# Mutating a minibinder against a Lachnospiraceae glyoxalase-like protein

The starting design was a 70-residue minibinder that lay with its second and third helices against the target, a glyoxalase-like domain-containing protein from Lachnospiraceae.

Target sequence: MYEYEEECLEVFLKKQAQILGRVEFTTKEEADAFLSDCMACVCENLEEVREYLEEAGMDAYGMSDTELLSQSELFALSGGRFLVVEG

Starting design: NDAVRDYAESSIRFVATSPIEPSQIDLRRVLLRVGGRILRANAAGDEELTADLVRRHRARLAVFIRQTND

Predicted complex (target, then binder):
Amino acid sequence: MYEYEEECLEVFLKKQAQILGRVEFTTKEEADAFLSDCMACVCENLEEVREYLEEAGMDAYGMSDTELLSQSELFALSGGRFLVVEG
Amino acid sequence: NDAVRDYAESSIRFVATSPIEPSQIDLRRVLLRVGGRILRANAAGDEELTADLVRRHRARLAVFIRQTND
Repeated sequence: MYEYEEECLEVFLKKQAQILGRVEFTTKEEADAFLSDCMACVCENLEEVREYLEEAGMDAYGMSDTELLSQSELFALSGGRFLVVEG
Repeated sequence: NDAVRDYAESSIRFVATSPIEPSQIDLRRVLLRVGGRILRANAAGDEELTADLVRRHRARLAVFIRQTND
């Protein structure tokens, strides 16, 4: 059983080049292991994203919503949620 | 922890001085940020955060090294 929702794995597999520069992972097992090692977080809304990234060392409070939405660490999920793959 | 400090400093130097392709800009940025977080957490004596950050950093560093050897 995966640590992350199927949607998280599917979205990351599709869009991973956004943060990794190219496709590195092709299976859900690989994606789940990588996201788990990165301790990737599912945020319920953009303000949770802002708080999470601030704690991770980004000046997220200094970003407009548009700037925050453009960050390579964010992967949009259903329901207005985000998978945040930060360092 | 001196070993963790040495790891983070060495990785920052390696990542910062490696030639990269434009597609690797974000991966490098994240690696440098996490490297700095390791140094700060380690200096603060926050053992749990330091271990978490090292785990996260290793995962990304392995990807970066693989791409560099490509």

Helix 2 presented arginines to target Glu73 and Glu86. Helix 3 ran across target Phe34, Cys38 and Met39, with salt bridges to target Asp37 and Glu24. All structures and effects on binding described here were computed, and none was measured at the bench. Each trial was compared with the best design up to that point, called the reference.

## Trial 1: Asp52Val and Arg55Gln

In helix 3, binder Asp52 rested on target Met39, while Arg55 hydrogen-bonded to target Ser36 and formed a salt bridge with Asp37. The double mutant was predicted to bind more weakly. Both new side chains touched Met39, but the polar links were gone, a plausible cost that could not be separated from the effect of valine.

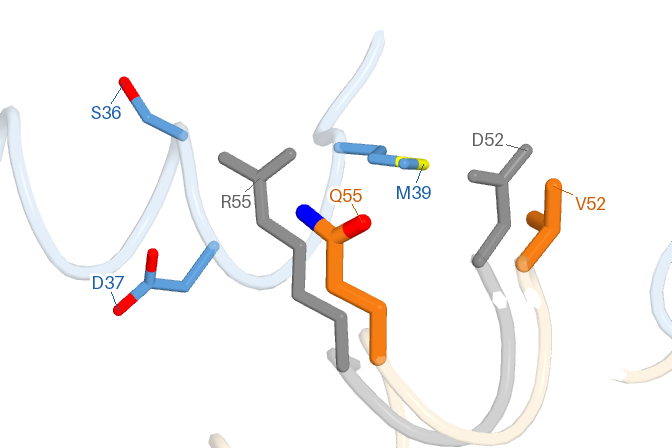
Asp52Val and Arg55Gln near target Ser36, Asp37 and Met39, with old side chains gray, new ones orange and target residues blue. Only one of the repeated predictions is pictured each time, with dashes for its possible hydrogen bonds; the description keeps to bonds found in a majority of the models.

## Trial 2: Val63Ile

Binder Val63, in helix 3, lay against target Glu24 and Phe34. Isoleucine came out behind in the prediction. It additionally reached target Leu20 and Phe25, so the contacts did not explain the loss.

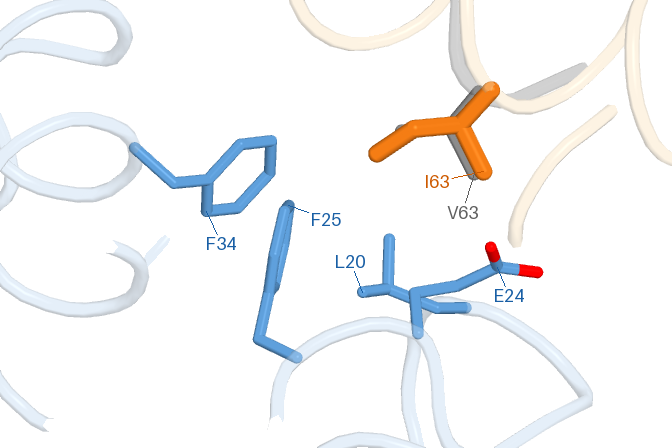
Val63Ile with target Leu20, Glu24, Phe25 and Phe34.

## Trial 3: Leu27Gln and Arg37Glu

In helix 2, binder Leu27 grazed target Ile19 and Leu20. Binder Arg37 paired with target Glu86 and hydrogen-bonded to the backbone of Glu55 and Ala56. The mutations were predicted to be very harmful. Gln27 touched Leu20, while Glu37 put a negative charge beside Glu86, and binder Asp26 lost target Ser72. Repulsion probably contributed, although neither mutation was tested alone.

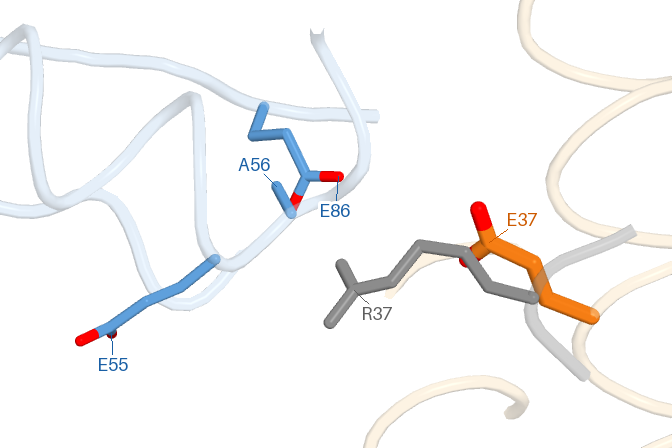
Arg37Glu with target Glu55, Ala56 and Glu86.

## Trial 4: Arg56Met

Binder Arg56, in helix 3, leaned on target Cys38, Met39 and Gly87. Methionine left predicted binding about the same. It kept those contacts, suggesting that the positive charge added little.

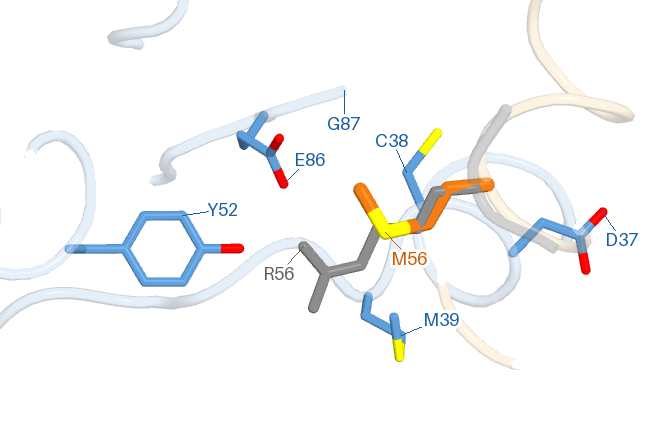
Arg56Met near target Cys38, Met39 and Gly87.

## Trial 5: Arg55Asn

This mutation replaced the binder arginine that engaged target Ser36 and Asp37. Weaker binding was predicted. The short, neutral asparagine only brushed Asp37, which suggested that a firm contact with this acid mattered.

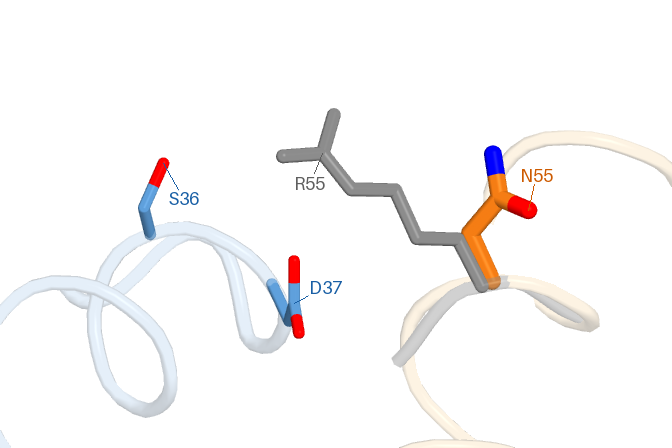
Arg55Asn with target Ser36 and Asp37.

## Trial 6: Asp26Glu and Arg56Ser

Binder Asp26, in helix 2, hydrogen-bonded to target Ser72, and binder Arg56 covered target Cys38, Met39 and Gly87. The pair was predicted to bind much more tightly and became the reference. The longer Glu26 kept its bond and reached target Ile19, whereas Ser56 made only glancing contacts. Added packing at 26 or reduced bulk at 56 might have been responsible.

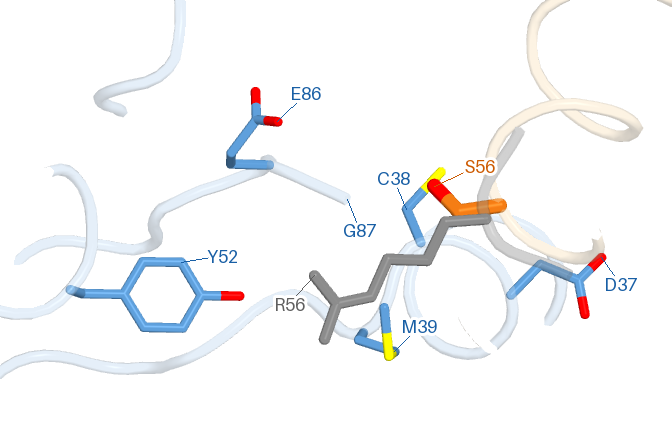
Arg56Ser near target Asp37, Cys38, Met39 and Gly87.

## Trial 7: Ser56Arg

Binder Ser56, which skimmed target Asp37, Cys38 and Gly87, was returned to arginine while Glu26 stayed. This variant came out far behind in the prediction. Arginine regained its packing and hydrogen-bonded to the Gly87 backbone, so the contacts offered no explanation. The reversal nevertheless showed that serine was important to the preceding gain.

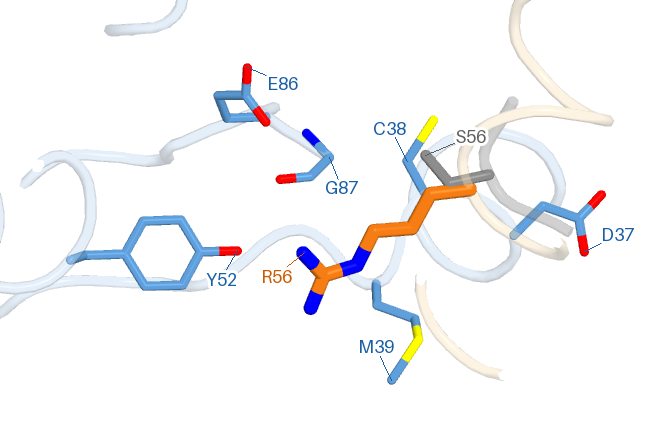
Ser56Arg near target Cys38, Met39 and Gly87.

## Trial 8: Arg37Phe

In the reference, binder Arg37 touched target Ala56 and hydrogen-bonded to the Gly87 backbone. Phenylalanine was predicted to be very harmful. No reliable bound arrangement emerged, so its contacts were unknown. A rigid ring unable to donate hydrogen bonds may have been ill suited to this polar edge.

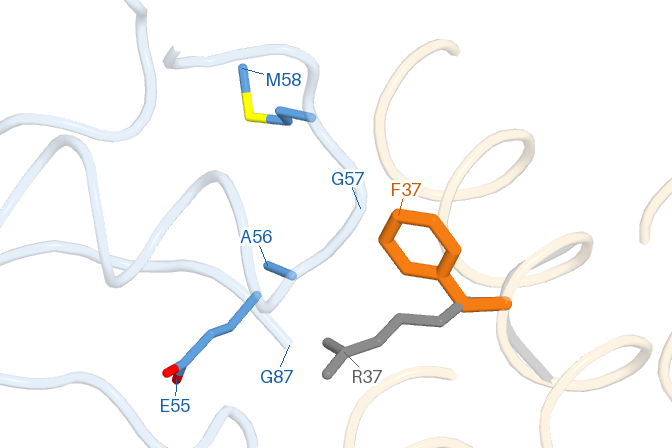
Arg37Phe, laid onto the earlier design's pose, near target Ala56 and Gly87.

## Trial 9: Val54Ile

Binder Val54, in helix 3, had no lasting contact with the target. The mutation was predicted to be harmless. Isoleucine also stayed clear of the interface, which probably explained the tolerance.

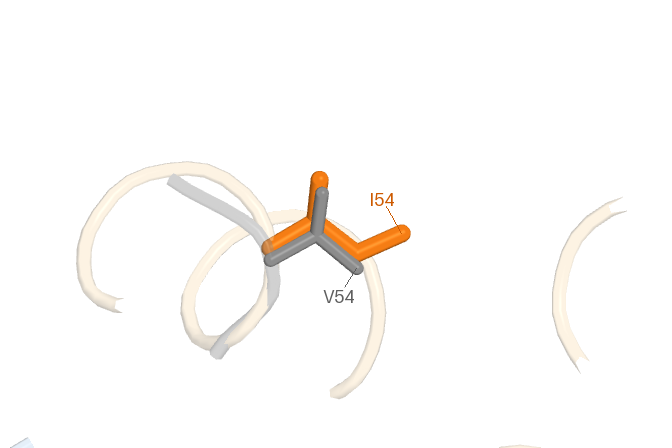
Val54Ile, with no target residue near enough to draw.

## Trial 10: Arg60Trp

Binder Arg60, in helix 3, rested on target Phe34 and Cys38. The tryptophan variant was predicted to bind more tightly and became the reference. Its ring kept both contacts and added target Ile19, Leu20, Val85 and Glu86. A broad aromatic side chain probably covered this largely hydrophobic patch better than a charged one.

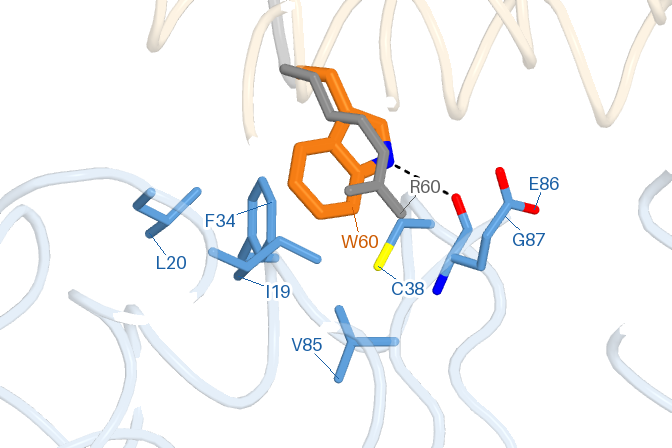
Arg60Trp among target Ile19, Leu20, Phe34, Cys38, Val85 and Glu86.

## Trial 11: Glu26Gln and Arg55Lys

Binder Glu26 touched target Ile19 and hydrogen-bonded to Ser72, while binder Arg55 formed a salt bridge with target Asp37. The pair came out about level in the prediction. Gln26 and Lys55 stayed against the same partners without those bonds, suggesting that the remaining contact was sufficient.

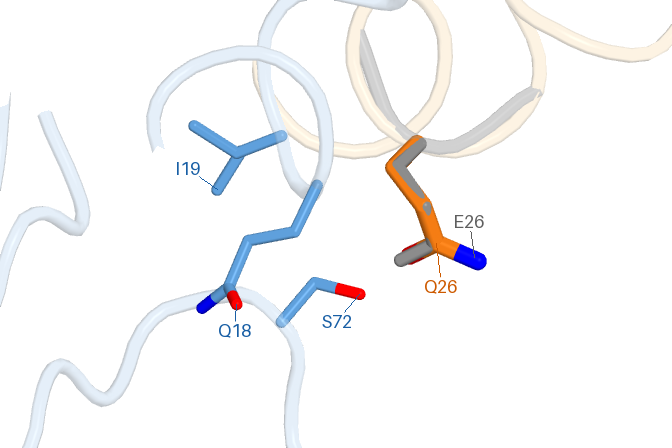
Glu26Gln with target Gln18, Ile19 and Ser72.

## Trial 12: Glu26Thr and Arg55His

The same binder residues were mutated, Glu26 beside target Ile19 and Ser72, and Arg55 beside target Asp37. Predicted binding hardly changed. Thr26 retained only Ile19, and His55 touched and hydrogen-bonded to Asp37. Unlike the earlier glutamine and asparagine, lysine and histidine both stayed against that acid, perhaps explaining their tolerance, although the accompanying residues differed.

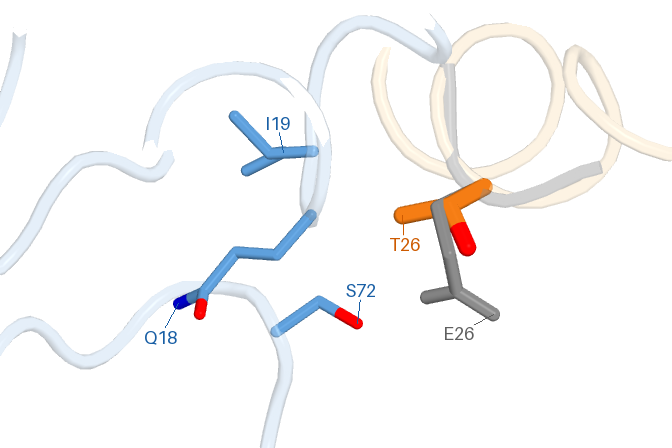
Glu26Thr with target Gln18, Ile19 and Ser72.

## Trial 13: Arg37Asn

Binder Arg37 now contacted target Ala56, paired with Glu86 and bonded to the Gly87 backbone. Asparagine was predicted to be harmless. It hydrogen-bonded to the Ala56 backbone instead. Alongside the glutamate and phenylalanine results, this suggested that a hydrogen-bond donor mattered more than positive charge.

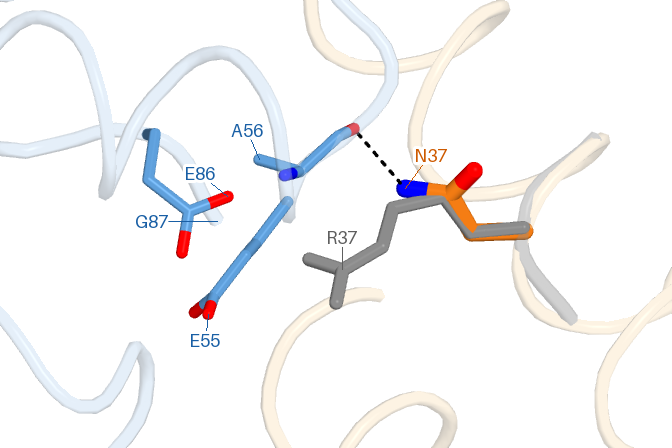
Arg37Asn near target Ala56, Glu86 and Gly87.

## Trial 14: Arg33Trp and Ser56Lys

Binder Arg33, in helix 2, lay on target Met58 and formed salt bridges with Glu73 and Glu86. Binder Ser56 touched target Cys38. The prediction showed little net change. Trp33 settled against target Gly57, Met58 and Gly87, while Lys56 reached Cys38, Met39 and Gly87 and paired with Glu86. The mutations may have offset each other, but long side chains were evidently not always excluded at 56.

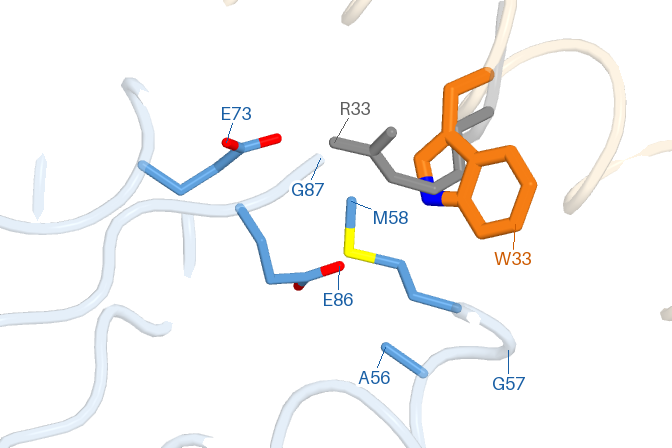
Arg33Trp near target Gly57, Met58, Glu73, Glu86 and Gly87.

## Trial 15: Arg29Asp

Binder Arg29, in helix 2, hydrogen-bonded to target Ser72 and paired with Glu73. Reversing its charge left predicted binding essentially unchanged. Aspartate made no persistent target contact and was perhaps too short to suffer much repulsion.

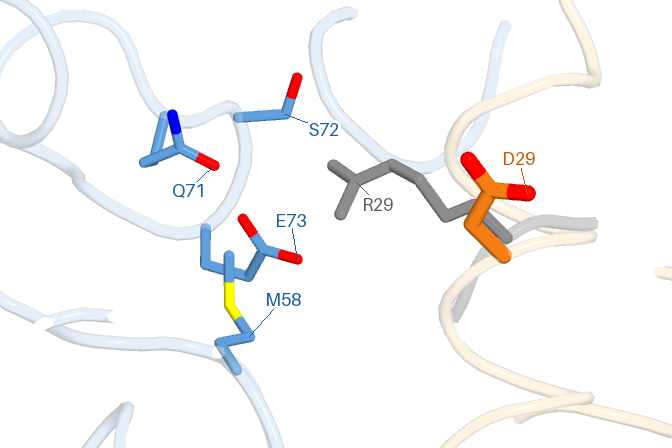
Arg29Asp near target Ser72 and Glu73.

## Trial 16: Arg29Gly

Glycine removed the binder side chain that linked to target Ser72 and Glu73. This too was predicted to be harmless. Both links disappeared, implying that they contributed little, possibly because water competes well for such polar groups.

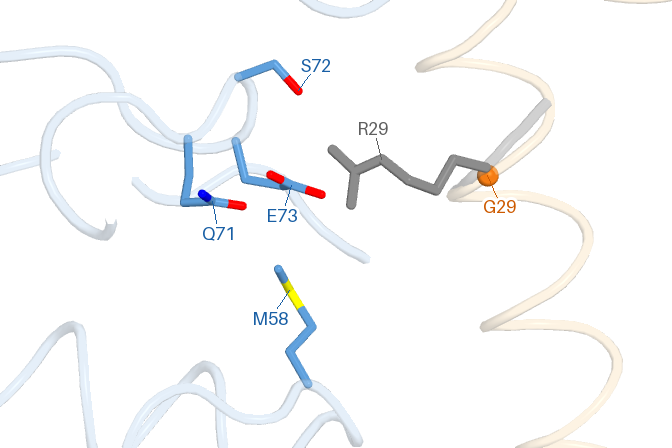
Arg29Gly near target Ser72 and Glu73.

## Trial 17: Ser23Pro and Arg29Asn

Binder Ser23, early in helix 2, touched target Gly21, and binder Arg29 engaged target Ser72 and Glu73. The variant roughly tied with the reference in the prediction. Pro23 kept the Gly21 contact, while Asn29 had no stable partner. Proline is often accommodated near the start of a helix, which may have applied here.

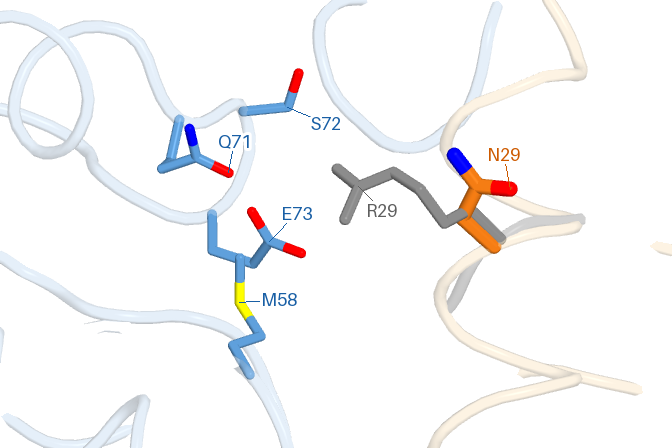
Arg29Asn near target Ser72 and Glu73.

## Trial 18: Leu27Glu and Gln67Phe

Binder Leu27 shared a backbone hydrogen bond with target Ile19. Binder Gln67, late in helix 3, touched target Arg22 and hydrogen-bonded to Glu24 and the Leu20 backbone. Much weaker binding was predicted. Glu27 only grazed Ile19 and Leu20, and Phe67 kept just the Arg22 contact. The lost hydrogen bonds or a charge beside hydrophobic residues could each have been responsible.

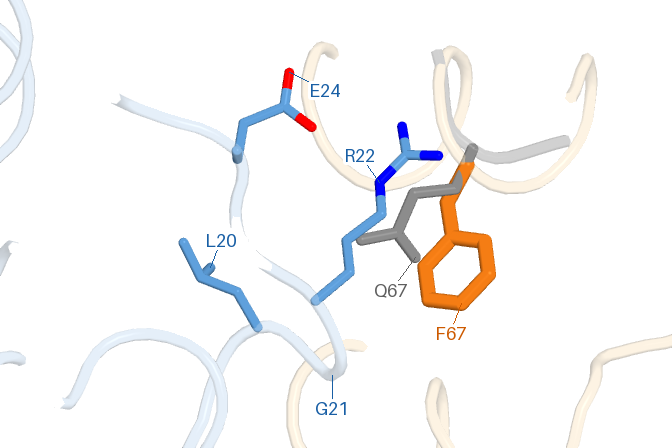
Gln67Phe with target Leu20, Gly21, Arg22 and Glu24.

## The final design and what the target favors

The best design was that of trial 10, carrying Asp26Glu, Arg56Ser and Arg60Trp. It was predicted to bind much more tightly than the starting design, with a confidently modelled interface.

Final design: NDAVRDYAESSIRFVATSPIEPSQIELRRVLLRVGGRILRANAAGDEELTADLVRSHRAWLAVFIRQTND

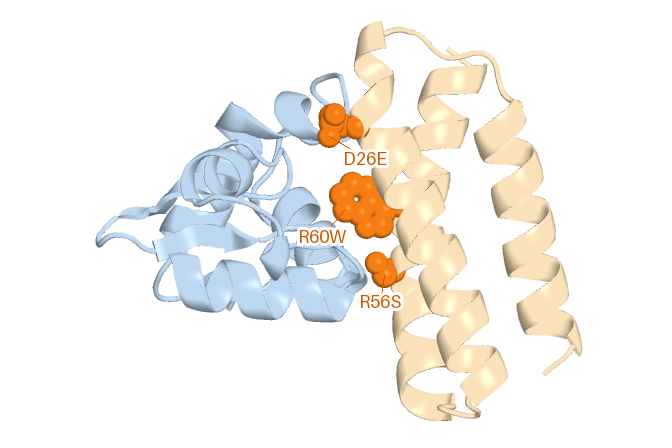
The final complex, with the target pale blue, the binder pale orange and side chains that differ from the start as orange spheres.

The predictions favored tryptophan at binder position 60, covering the hydrophobic patch around target Ile19, Leu20 and Phe34. They preferred serine to arginine at binder position 56 and valine to isoleucine at 63, so extra contacts were not reliably helpful.

Around this center, they favored a side chain at binder position 55 that stayed against target Asp37, and a hydrogen-bond donor at 37, such as arginine or asparagine. Binder position 26 accepted several polar residues that reached target Ile19, while 29 was permissive and 54 accepted isoleucine.

The predictions argued against asparagine at binder position 55 and phenylalanine at 37. On the evidence of paired mutations only, they also discouraged an acid at 37 facing target Glu86, polar replacements for binder Leu27, and giving up the hydrogen bonds of binder Gln67.